Interviewer: The target is a bacterial RiboL-PSP-HEPN domain-containing protein, with this sequence: MQKKGSKAQLRAKQDLLSSLETAMRIYGPAKEMCKFDGESFEETTYQPNVAAKVVGLAFLSAVAAWEDFVANVYLGYLSGYPAPNGSLPELRAGKAEDKNHALLLAAGESNNREAERRMRWSSFRWVQSISEVHFKKANPFLVVSIKDIEWLDFSVIIRNRVAHNSDKAKKQFKDSFNKLVGNPKDAPLPNGFSPGWLLNAILQSHPKLKTLDSYDHHYGDLFEGYVSLWLRIAELICPGEISNG

The starting minibinder is: MPRRSPRSRLERLLEERREERERQAEEQRRLSEALIAYILENEDDPEFWRPDRDGDGDDDDDDNESEADKAWIMAFDLPDPAPFALMIRVRRR

Structure prediction before any mutation:
């Protein structure tokens, strides 16, 4: 008899898909409304800047959904819940009784508030590092490549620039953008350049952005590239889909 | 792994958006050429680089875009990299 997946891990995948769909439905209508009409930029009014902010906010919600998914999958494995394909990483200690108990074990804490404070689900590099403490064989978090983790790190820089106007967030965003497009170090960003405008960049037109997805000859933008990346990594860390049989 | 997994609504949305961008590709190429011409026509004009002063003294990035800033942002968002490469070459004295 084939080992069956858990409803908990399947629900985590379904929630991710639903949340990303919602983000795309918000993002789609808010695409680039500021445009050059072929002669001038007289259409650079409130609406284009609002569209870019809406794109950024949709991305913020998508990043949050990704972080929740990673946390649910991780804690689900600690609770003994296999991936939909039936796989379950070997635990270094006994399994947790439920996800709340798994959180305490993962954090090494005795109460949920302190445990939640210690967890850094936004950093996949950190998640990969702590996974070696709790999983022994078939650790699915270790199969995610360094290249993919670098893209995930960049998503956090983008998210932070959406959420914050701090000098730190602005500098990290500027430095990462300049590195990505090959600008000189410390080159200034144009006034009005925002994470929403960056997320509209067509992957195929920018050599380093093209590496985000294996479908780099299509007209997808960076937002869509991250959705594709998250879906691919979700399959790596939580493999399998609902069986119809 | 062959699956009759449901094509998620998300995958359909991604495909629809890609198809729409493909349908718009000729117009986007035309806009790219026009933007290049616009940049070349204006790069030596100090007014092109001058921040919009209607907001006066506000350092909010949204309120001070020069025509050059707008050109830079638009060039980055086009499927043709040529306008963006041009803006890198002509930016800021």
């Amino acid at each position: 008899m084939q080992k069956k997946g858990s409803k908990a891990q399947l629900r985590a995948k379904q929630d991710l898909l639903s949340s990303l769909e919602t983000a795309m439905r918000i993002y789609g209508p808010a695409k680039e409304m500021c445009k050059f009409d072929g002669e001038s930029f007289e259409e650079t009014t409130y609406q284009p800047n609002v569209a870019a902010k809406v794109v950024g906010l949709a991305f913020l919600s998508a990043v949050a959904a990704w972080e929740d998914f990673v946390a649910n999958v991780y804690l689900g494995y600690l609770s003994g819940y296999p991936a939909p394909n039936g796989s379950l990483p070997e635990l270094r200690a006994g399994k947790a009784e439920d996800k709340n108990h798994a959180l305490l074990l993962a954090a090494g804490e005795s109460n949920n508030r302190e445990a939640e404070r210690r967890m850094r689900w936004s950093s996949f590099r950190w998640v990969q590092s702590i996974s070696e403490v709790h999983f022994k064989k078939a650790n699915p978090f270790l199969v995610v490549s360094i290249k993919d983790i670098e893209w995930l790190d960049f998503s956090v820089i983008i998210r932070n620039r959406v959420a914050h106007n701090s000098d730190k967030a602005k500098k990290q965003f500027k430095d990462s953008f300049n590195k990505l497009v090959g600008n000189p170090k410390d080159a200034p960003l144009p006034n009005g350049f925002s994470p929403g405008w960056l997320l509209n960049a067509i992957l195929q037109s920018h050599p380093k952005l093209k590496t985000l997805d294996s479908y780099d000859h299509h007209y997808g933008d960076l937002f869509e590239g991250y959705v594709s990346l998250w879906l691919r990594i979700a399959e790596l860390i939580c493999p399998g889909e609902i069986s119809n049989g | 792994m062959p699956r009759r997994s449901p094509r998620s609504r998300l995958e359909r949305l991604l495909e629809e958006r890609r198809e729409e961008r493909e349908r718009q590709a000729e117009e986007q190429r035309r806009l790219s050429e026009a933007l290049i011409a616009y940049i070349l026509e204006n790069e030596d004009d100090p007014e092109f680089w001058r921040p919009d002063r209607d907001g006066d003294g506000d350092d909010d990035d949204d309120d001070n875009e020069s025509e050059a800033d707008k050109a830079w942002i638009m060039a980055f968002d086009l499927p043709d990299p040529a306008p963006f490469a041009l803006m890198i070459r002509v930016r800021r004295r």

Designer: All structures and binding outcomes here are predictions from modeled complexes, not measurements.

Interviewer: Is the binder substitution D69G predicted to improve on the starting design, our first parent?

Designer: No, it is a large step backward. In the parent, D69 on helix 2 rests against target P190 and N191 and hydrogen-bonds to N191, including its backbone. Glycine has no side chain for this and tends to loosen helices, which may be why no reliable complex emerges.

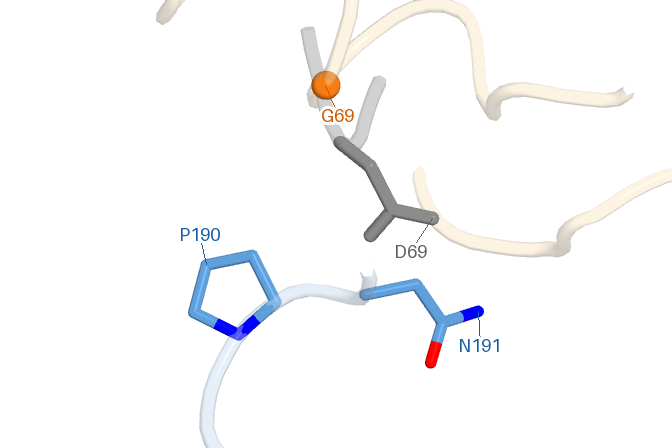
D69G near target P190 and N191, with the old side chain gray, the new one orange and target residues blue. In every panel, a dashed line is a polar contact in that particular model; only those that persist from model to model count as bonds in the text.

Interviewer: Does R17D sacrifice predicted binding strength?

Designer: Yes, a great deal, and the binder's placement becomes uncertain. R17 on helix 1 lies against target Y27 and forms a salt bridge with target E224. Aspartate might suit the nearby target K31, but it is shorter and probably repels E224.

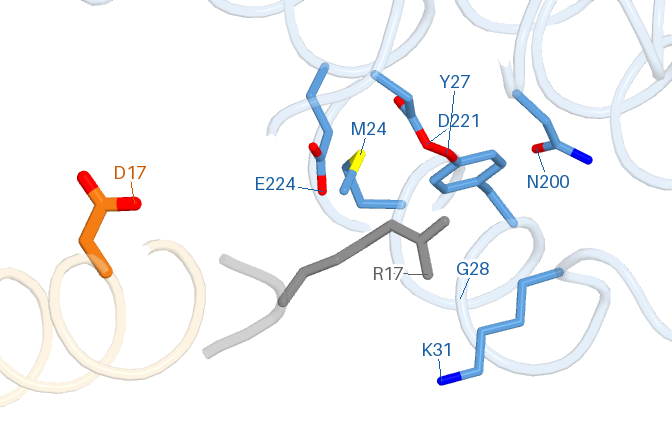
R17D with target Y27, K31, D221 and E224.

Interviewer: What's the computed verdict on M74Q+L78E?

Designer: Unfavorable: much weaker binding, with no dependable pose. The parent's M74 touches the target's aromatic F36 and F41, a setting that should suit polar glutamine less well. Loop residue L78 bonds to target S205 through its backbone, which glutamate could also do. Neither substitution is isolated.

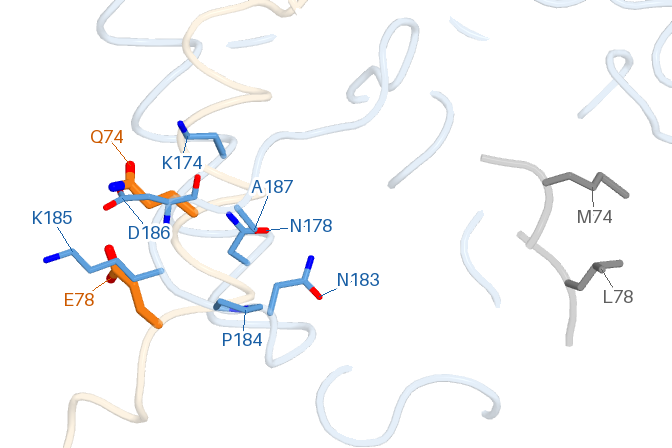
M74Q+L78E with target K174, N178 and N183 through A187.

Interviewer: What verdict do the predictions give I73F?

Designer: Unfavorable; binding goes down. I73 on helix 2 fits against target G192, F193 and W197. With phenylalanine the binder shifts, and the ring meets target M33, P48, A51, A52 and N200, retaining only W197 from before. Binder E65 also moves from target N191 and G192 to N49. The ring seems too bulky for the original seat.

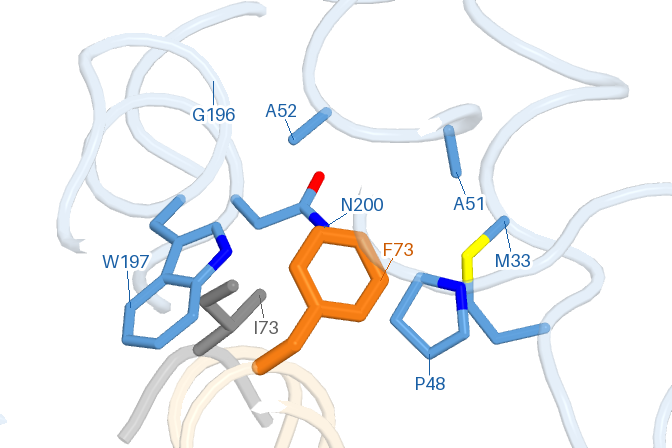
I73F with target M33, P48, A51, A52, W197 and N200.

Interviewer: Evaluate the effect of R17M+F84N on modeled affinity.

Designer: It decreases sharply, and no convincing arrangement is found. Methionine cannot keep R17's salt bridge with target E224. On helix 3, asparagine replaces a ring that leans on target V181 and H206 with a small polar group. Either loss could matter.

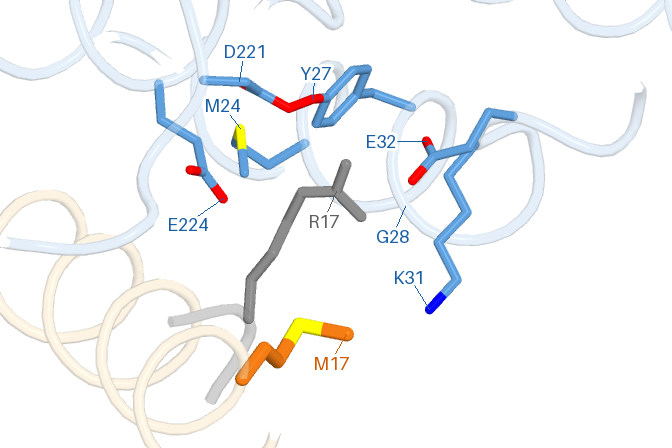
R17M with target Y27, K31 and E224.

Interviewer: Is L31H+A34S expected to improve on the parent?

Designer: No, it is a step backward. On helix 1, L31 touches target G38, whereas histidine touches target F36. Neither alanine nor serine at 34 keeps hold of the target. Both substitutions add polarity, and serine is a poorer helix former, but the contacts don't explain the decline.

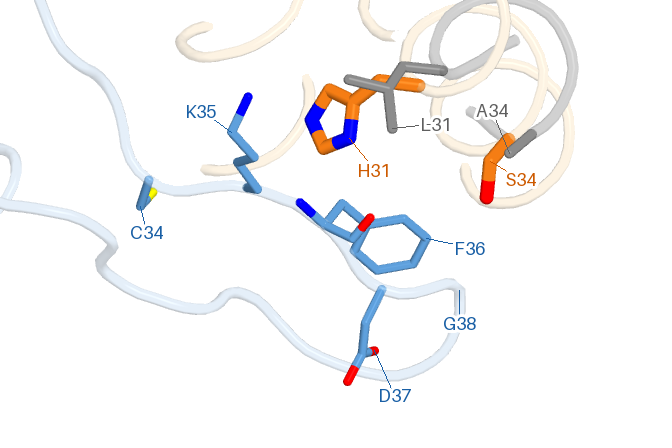
L31H+A34S beside target C34 through G38.

Interviewer: Does L13Y+E22K cost predicted binding strength?

Designer: Yes, heavily, leaving no trustworthy pose. L13 on helix 1 sits against target R25, where tyrosine may be too large. Binder E22 has no lasting target contact, though reversing its charge could affect its own helix. The two effects can't be separated.

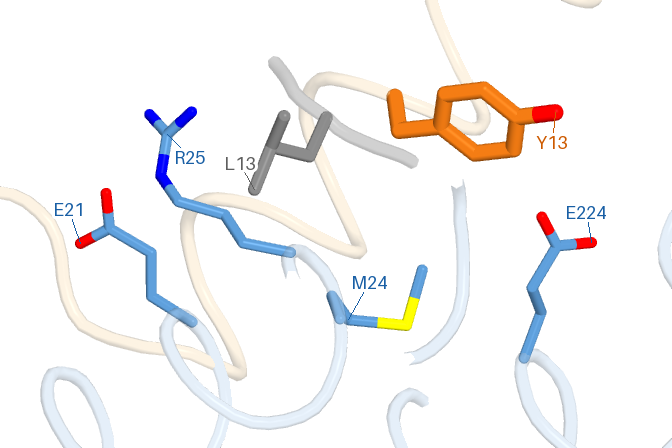
L13Y with target E21, M24, R25 and E224.

Interviewer: What's the modeled verdict on L14F?

Designer: Favorable: stronger binding, so this becomes the parent. L14 on helix 1 nestles against target M24, E224 and V227. Phenylalanine keeps those and also reaches target Y215, apparently filling a largely nonpolar surface more fully. Nearby, binder R18 gains contact with target D216, and binder R21 forms a salt bridge to it. A few contacts lapse, including that of binder L10 with target V227.

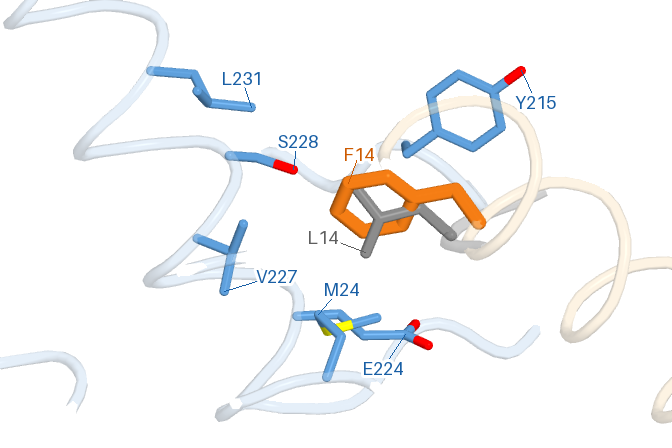
L14F with target M24, Y215, E224 and V227.

Interviewer: What verdict would you give E65Y+W72L, going by the predictions?

Designer: Unfavorable; binding goes far down. Tyrosine at loop position 65 still touches target N191 and G192 but loses glutamate's hydrogen bond to target N49. On helix 2, W72 covers target F177, P190 and F193, while the smaller leucine makes no sustained contact. Both losses plausibly contribute.

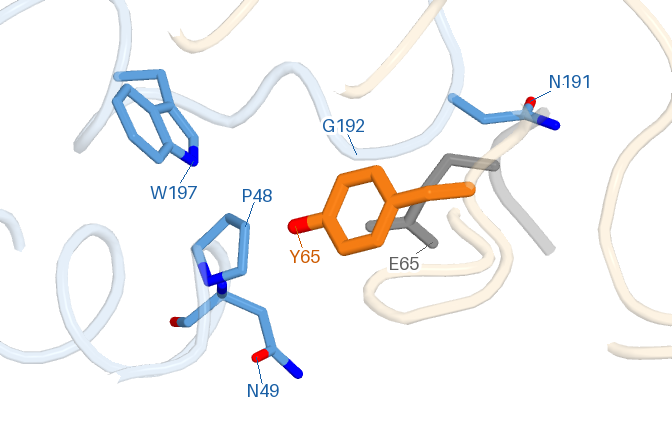
E65Y with target N49, N191 and G192.

Interviewer: Evaluate S5Q+R21P for its effect on computed affinity.

Designer: Affinity drops steeply, and the complex is poorly defined. Binder S5 is a loop residue with no regular target partner. R21, however, forms salt bridges with target D216, D221 and E224 and hydrogen-bonds to target Y27 and the backbone of Y219. Proline removes that network and may kink helix 1, making it the likelier cause, though it isn't tested alone.

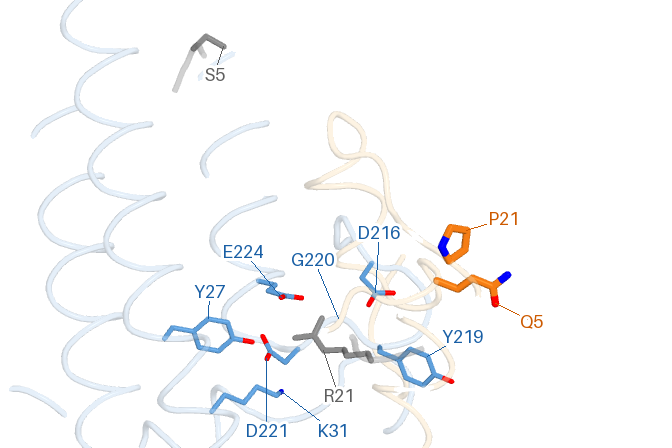
R21P+S5Q with target Y27, D216, Y219, D221 and E224.

Interviewer: Is F76L a predicted improvement on the parent?

Designer: No, a major step backward. F76 on helix 2 sits among target F177, F193, L198, A201 and H206, with its backbone hydrogen-bonded to H206. Leucine keeps only F193. The binder shifts, and its E65 and M74 let go of target N49 and F36, respectively. Hydrophobicity alone seems insufficient; this pocket appears to need the ring's size and shape.

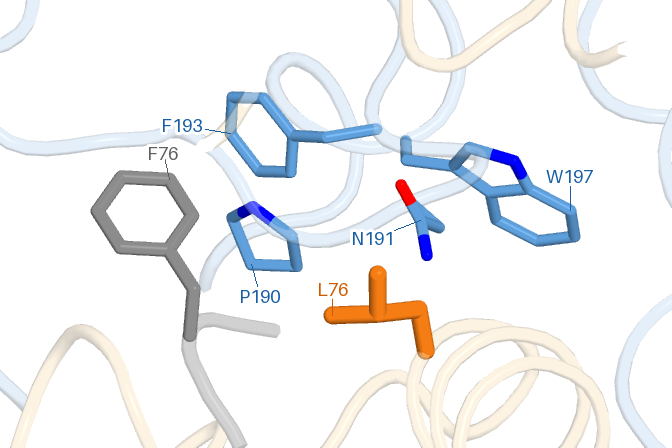
F76L with target P190, N191, F193 and W197.

Interviewer: Does Q28D sacrifice modeled binding strength?

Designer: Yes, severely, and the binder has no credible placement. Q28 on helix 1 only grazes target K35, and aspartate might be expected to attract that lysine. Its weak preference for helices could be the problem, but the contacts don't account for so large a loss.

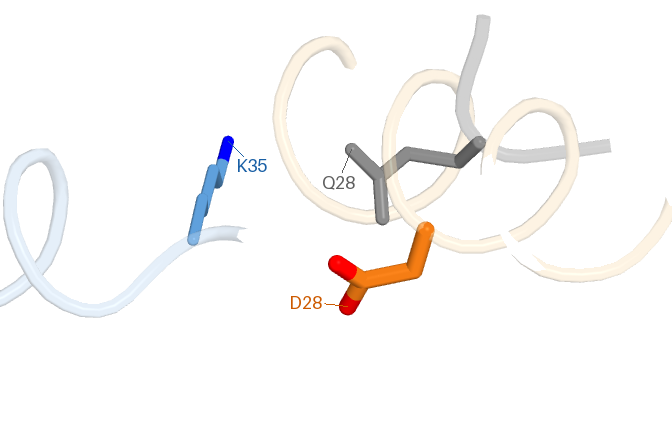
Q28D with target K35.

Interviewer: What's the predicted verdict on F76D?

Designer: Unfavorable: far weaker binding, without a reliable pose. Aspartate removes the ring from the pocket around target F177, F193 and L198 and offers a charge that would be costly to bury. As with leucine, leaving that space underfilled probably hurts.

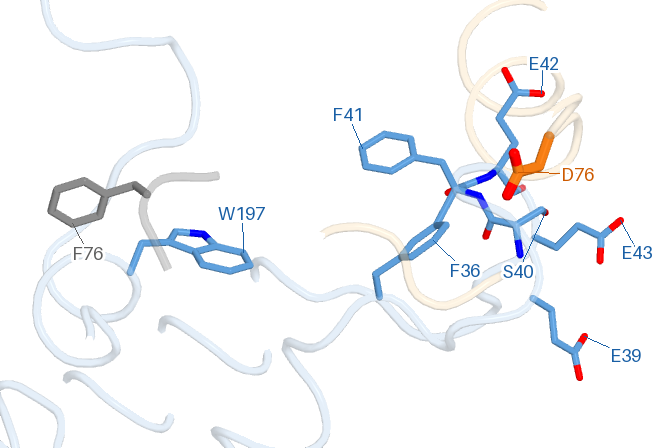
F76D with target F36, E39 through E43, and W197.

Interviewer: What verdict do the models give F14L+E65D?

Designer: Unfavorable; binding falls a long way. Returning to leucine gives up target Y215, and binder R21 loses its bridge to target D216, undoing the earlier gains. Aspartate keeps E65's charge but is shorter: it misses the bond to target N49 and only brushes N191 and G192. Leucine is already the poorer choice at 14, and the lost reach at 65 may add to the damage.

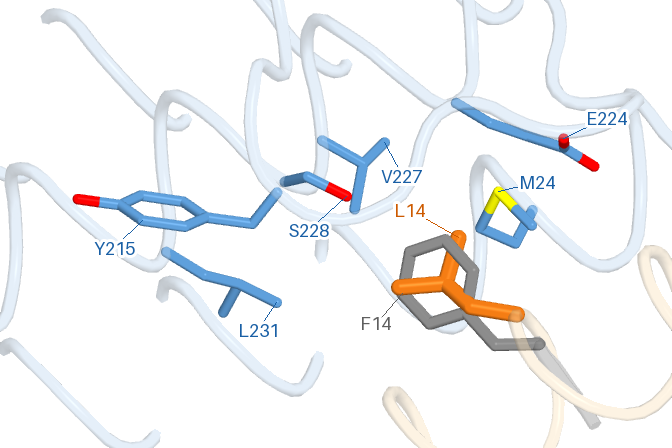
F14L with target M24, Y215, E224 and V227.

Interviewer: Evaluate the effect of D52S+W72F on expected affinity.

Designer: It increases, and both substitutions pass into the new parent. Loop position 52 has no stable target contact before or after. F72 gives up tryptophan's contact with target F193 but holds F177 and P190, which leucine did not, suggesting that a ring suits this spot. Elsewhere, binder Q24, D69 and F84 gain interactions with target E32, N191 and V181, respectively. Neither substitution can be credited alone.

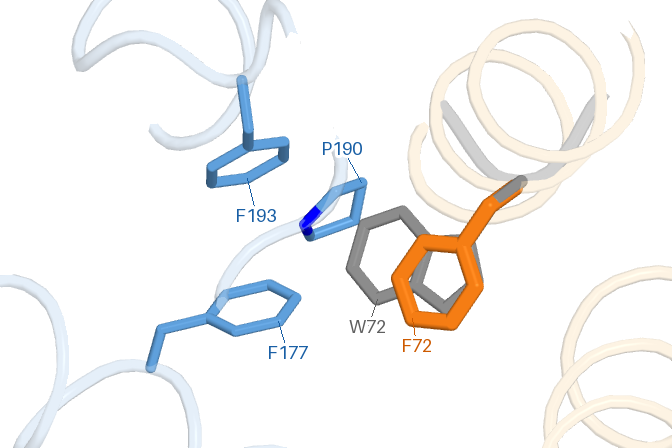
W72F with target F177, P190 and F193.

Interviewer: Is Y38F+F76L predicted to improve on this parent?

Designer: No, it is a big step backward, with no well-defined complex. Y38 on helix 1 makes no consistent target contact in this parent, and phenylalanine removes only its hydroxyl. F76 now touches target L180 as well as the rest of its pocket. Given leucine's earlier result, F76L is the likelier cause.

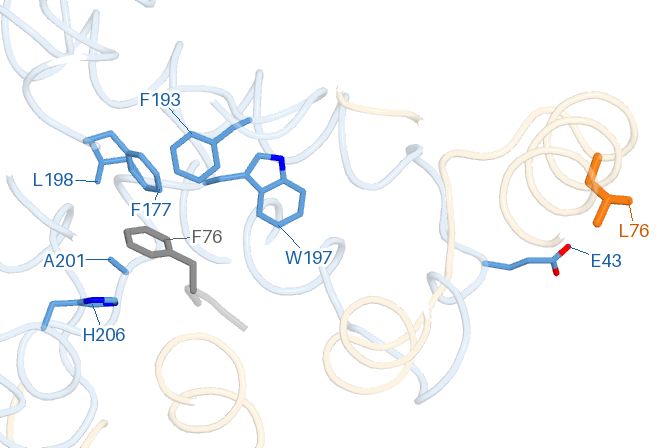
F76L with target F177, F193, L198, A201 and H206.

Interviewer: Does E65L give up computed binding strength?

Designer: Yes, a lot. Leucine still touches target N191 but loses G192 and cannot hydrogen-bond to N49. Neighboring binder N64 also slips off target N191. Tyrosine, aspartate and leucine all lack the N49 bond, so this site seems to favor both glutamate's length and its polar tip. Only leucine is tested alone.

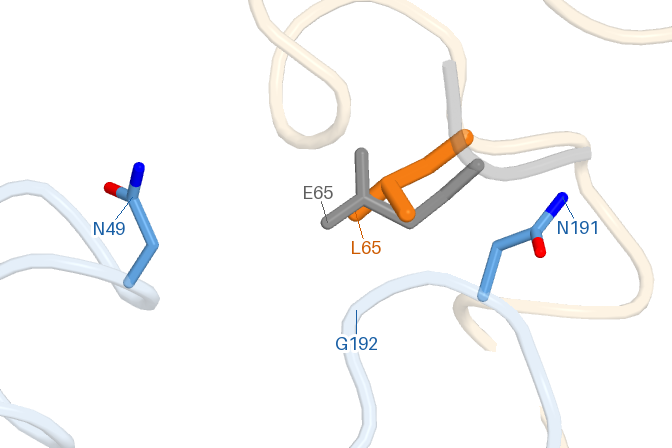
E65L with target N49, N191 and G192.

Interviewer: What's the modeled verdict on F76L alone in this parent?

Designer: Unfavorable: much weaker binding, and no secure pose. Even with Y38 intact, replacing the ring that spans target F177, L180, F193, L198, A201 and H206 is enough to cause a large loss. The substitutions at 52 and 72 don't compensate.

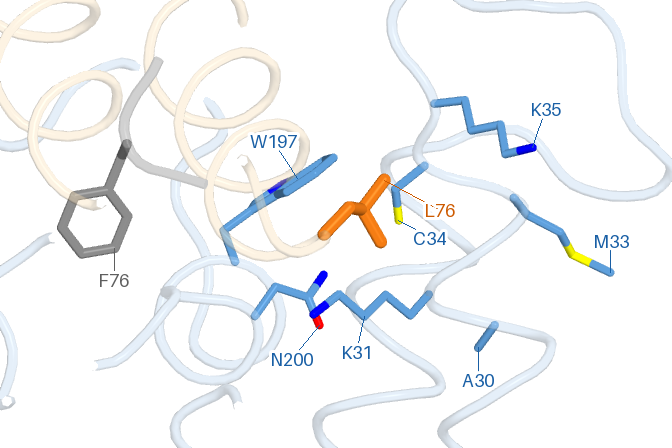
F76L with target A30, K31, M33 through K35, W197 and N200.

Interviewer: Which design comes out best?

Designer: The one carrying L14F+D52S+W72F. It is predicted to bind far better than the start, with a confidently modeled interface. Its sequence is: MPRRSPRSRLERLFEERREERERQAEEQRRLSEALIAYILENEDDPEFWRPSRDGDGDDDDDDNESEADKAFIMAFDLPDPAPFALMIRVRRR

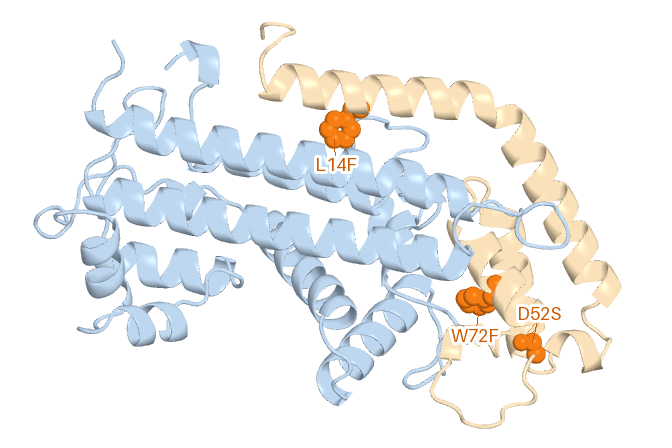
The whole final complex, with the target pale blue, the binder pale orange and side chains that differ from the start as orange spheres.

Interviewer: What does this target want from a binder?

Designer: The predictions favor two hydrophobic anchoring regions supported by polar contacts. On helix 1, binder F14 covers target M24, Y215 and V227, flanked by binder L10 and L13. Binder R21 meets the target's acidic D216, D221 and E224, and arginine is also preferred to aspartate at 17.

On helix 2, the predictions favor phenylalanine at 76 in the pocket around target F177, F193 and L198, a ring at 72 against target P190, and compact isoleucine at 73. Binder E65 and D69 supply hydrogen bonds to target N49 and N191. Binder M74 and F84 add nonpolar contacts, though their replacements appear only in pairs.

The predictions argue against shrinking or charging 76, enlarging 73, replacing the glutamate at 65, and putting aspartate at 17 or 28. Glycine and proline also look risky at helical positions that bond to the target. Extra bulk is favored where it extends an existing fit, as at 14, and disfavored where it displaces one, as at 73.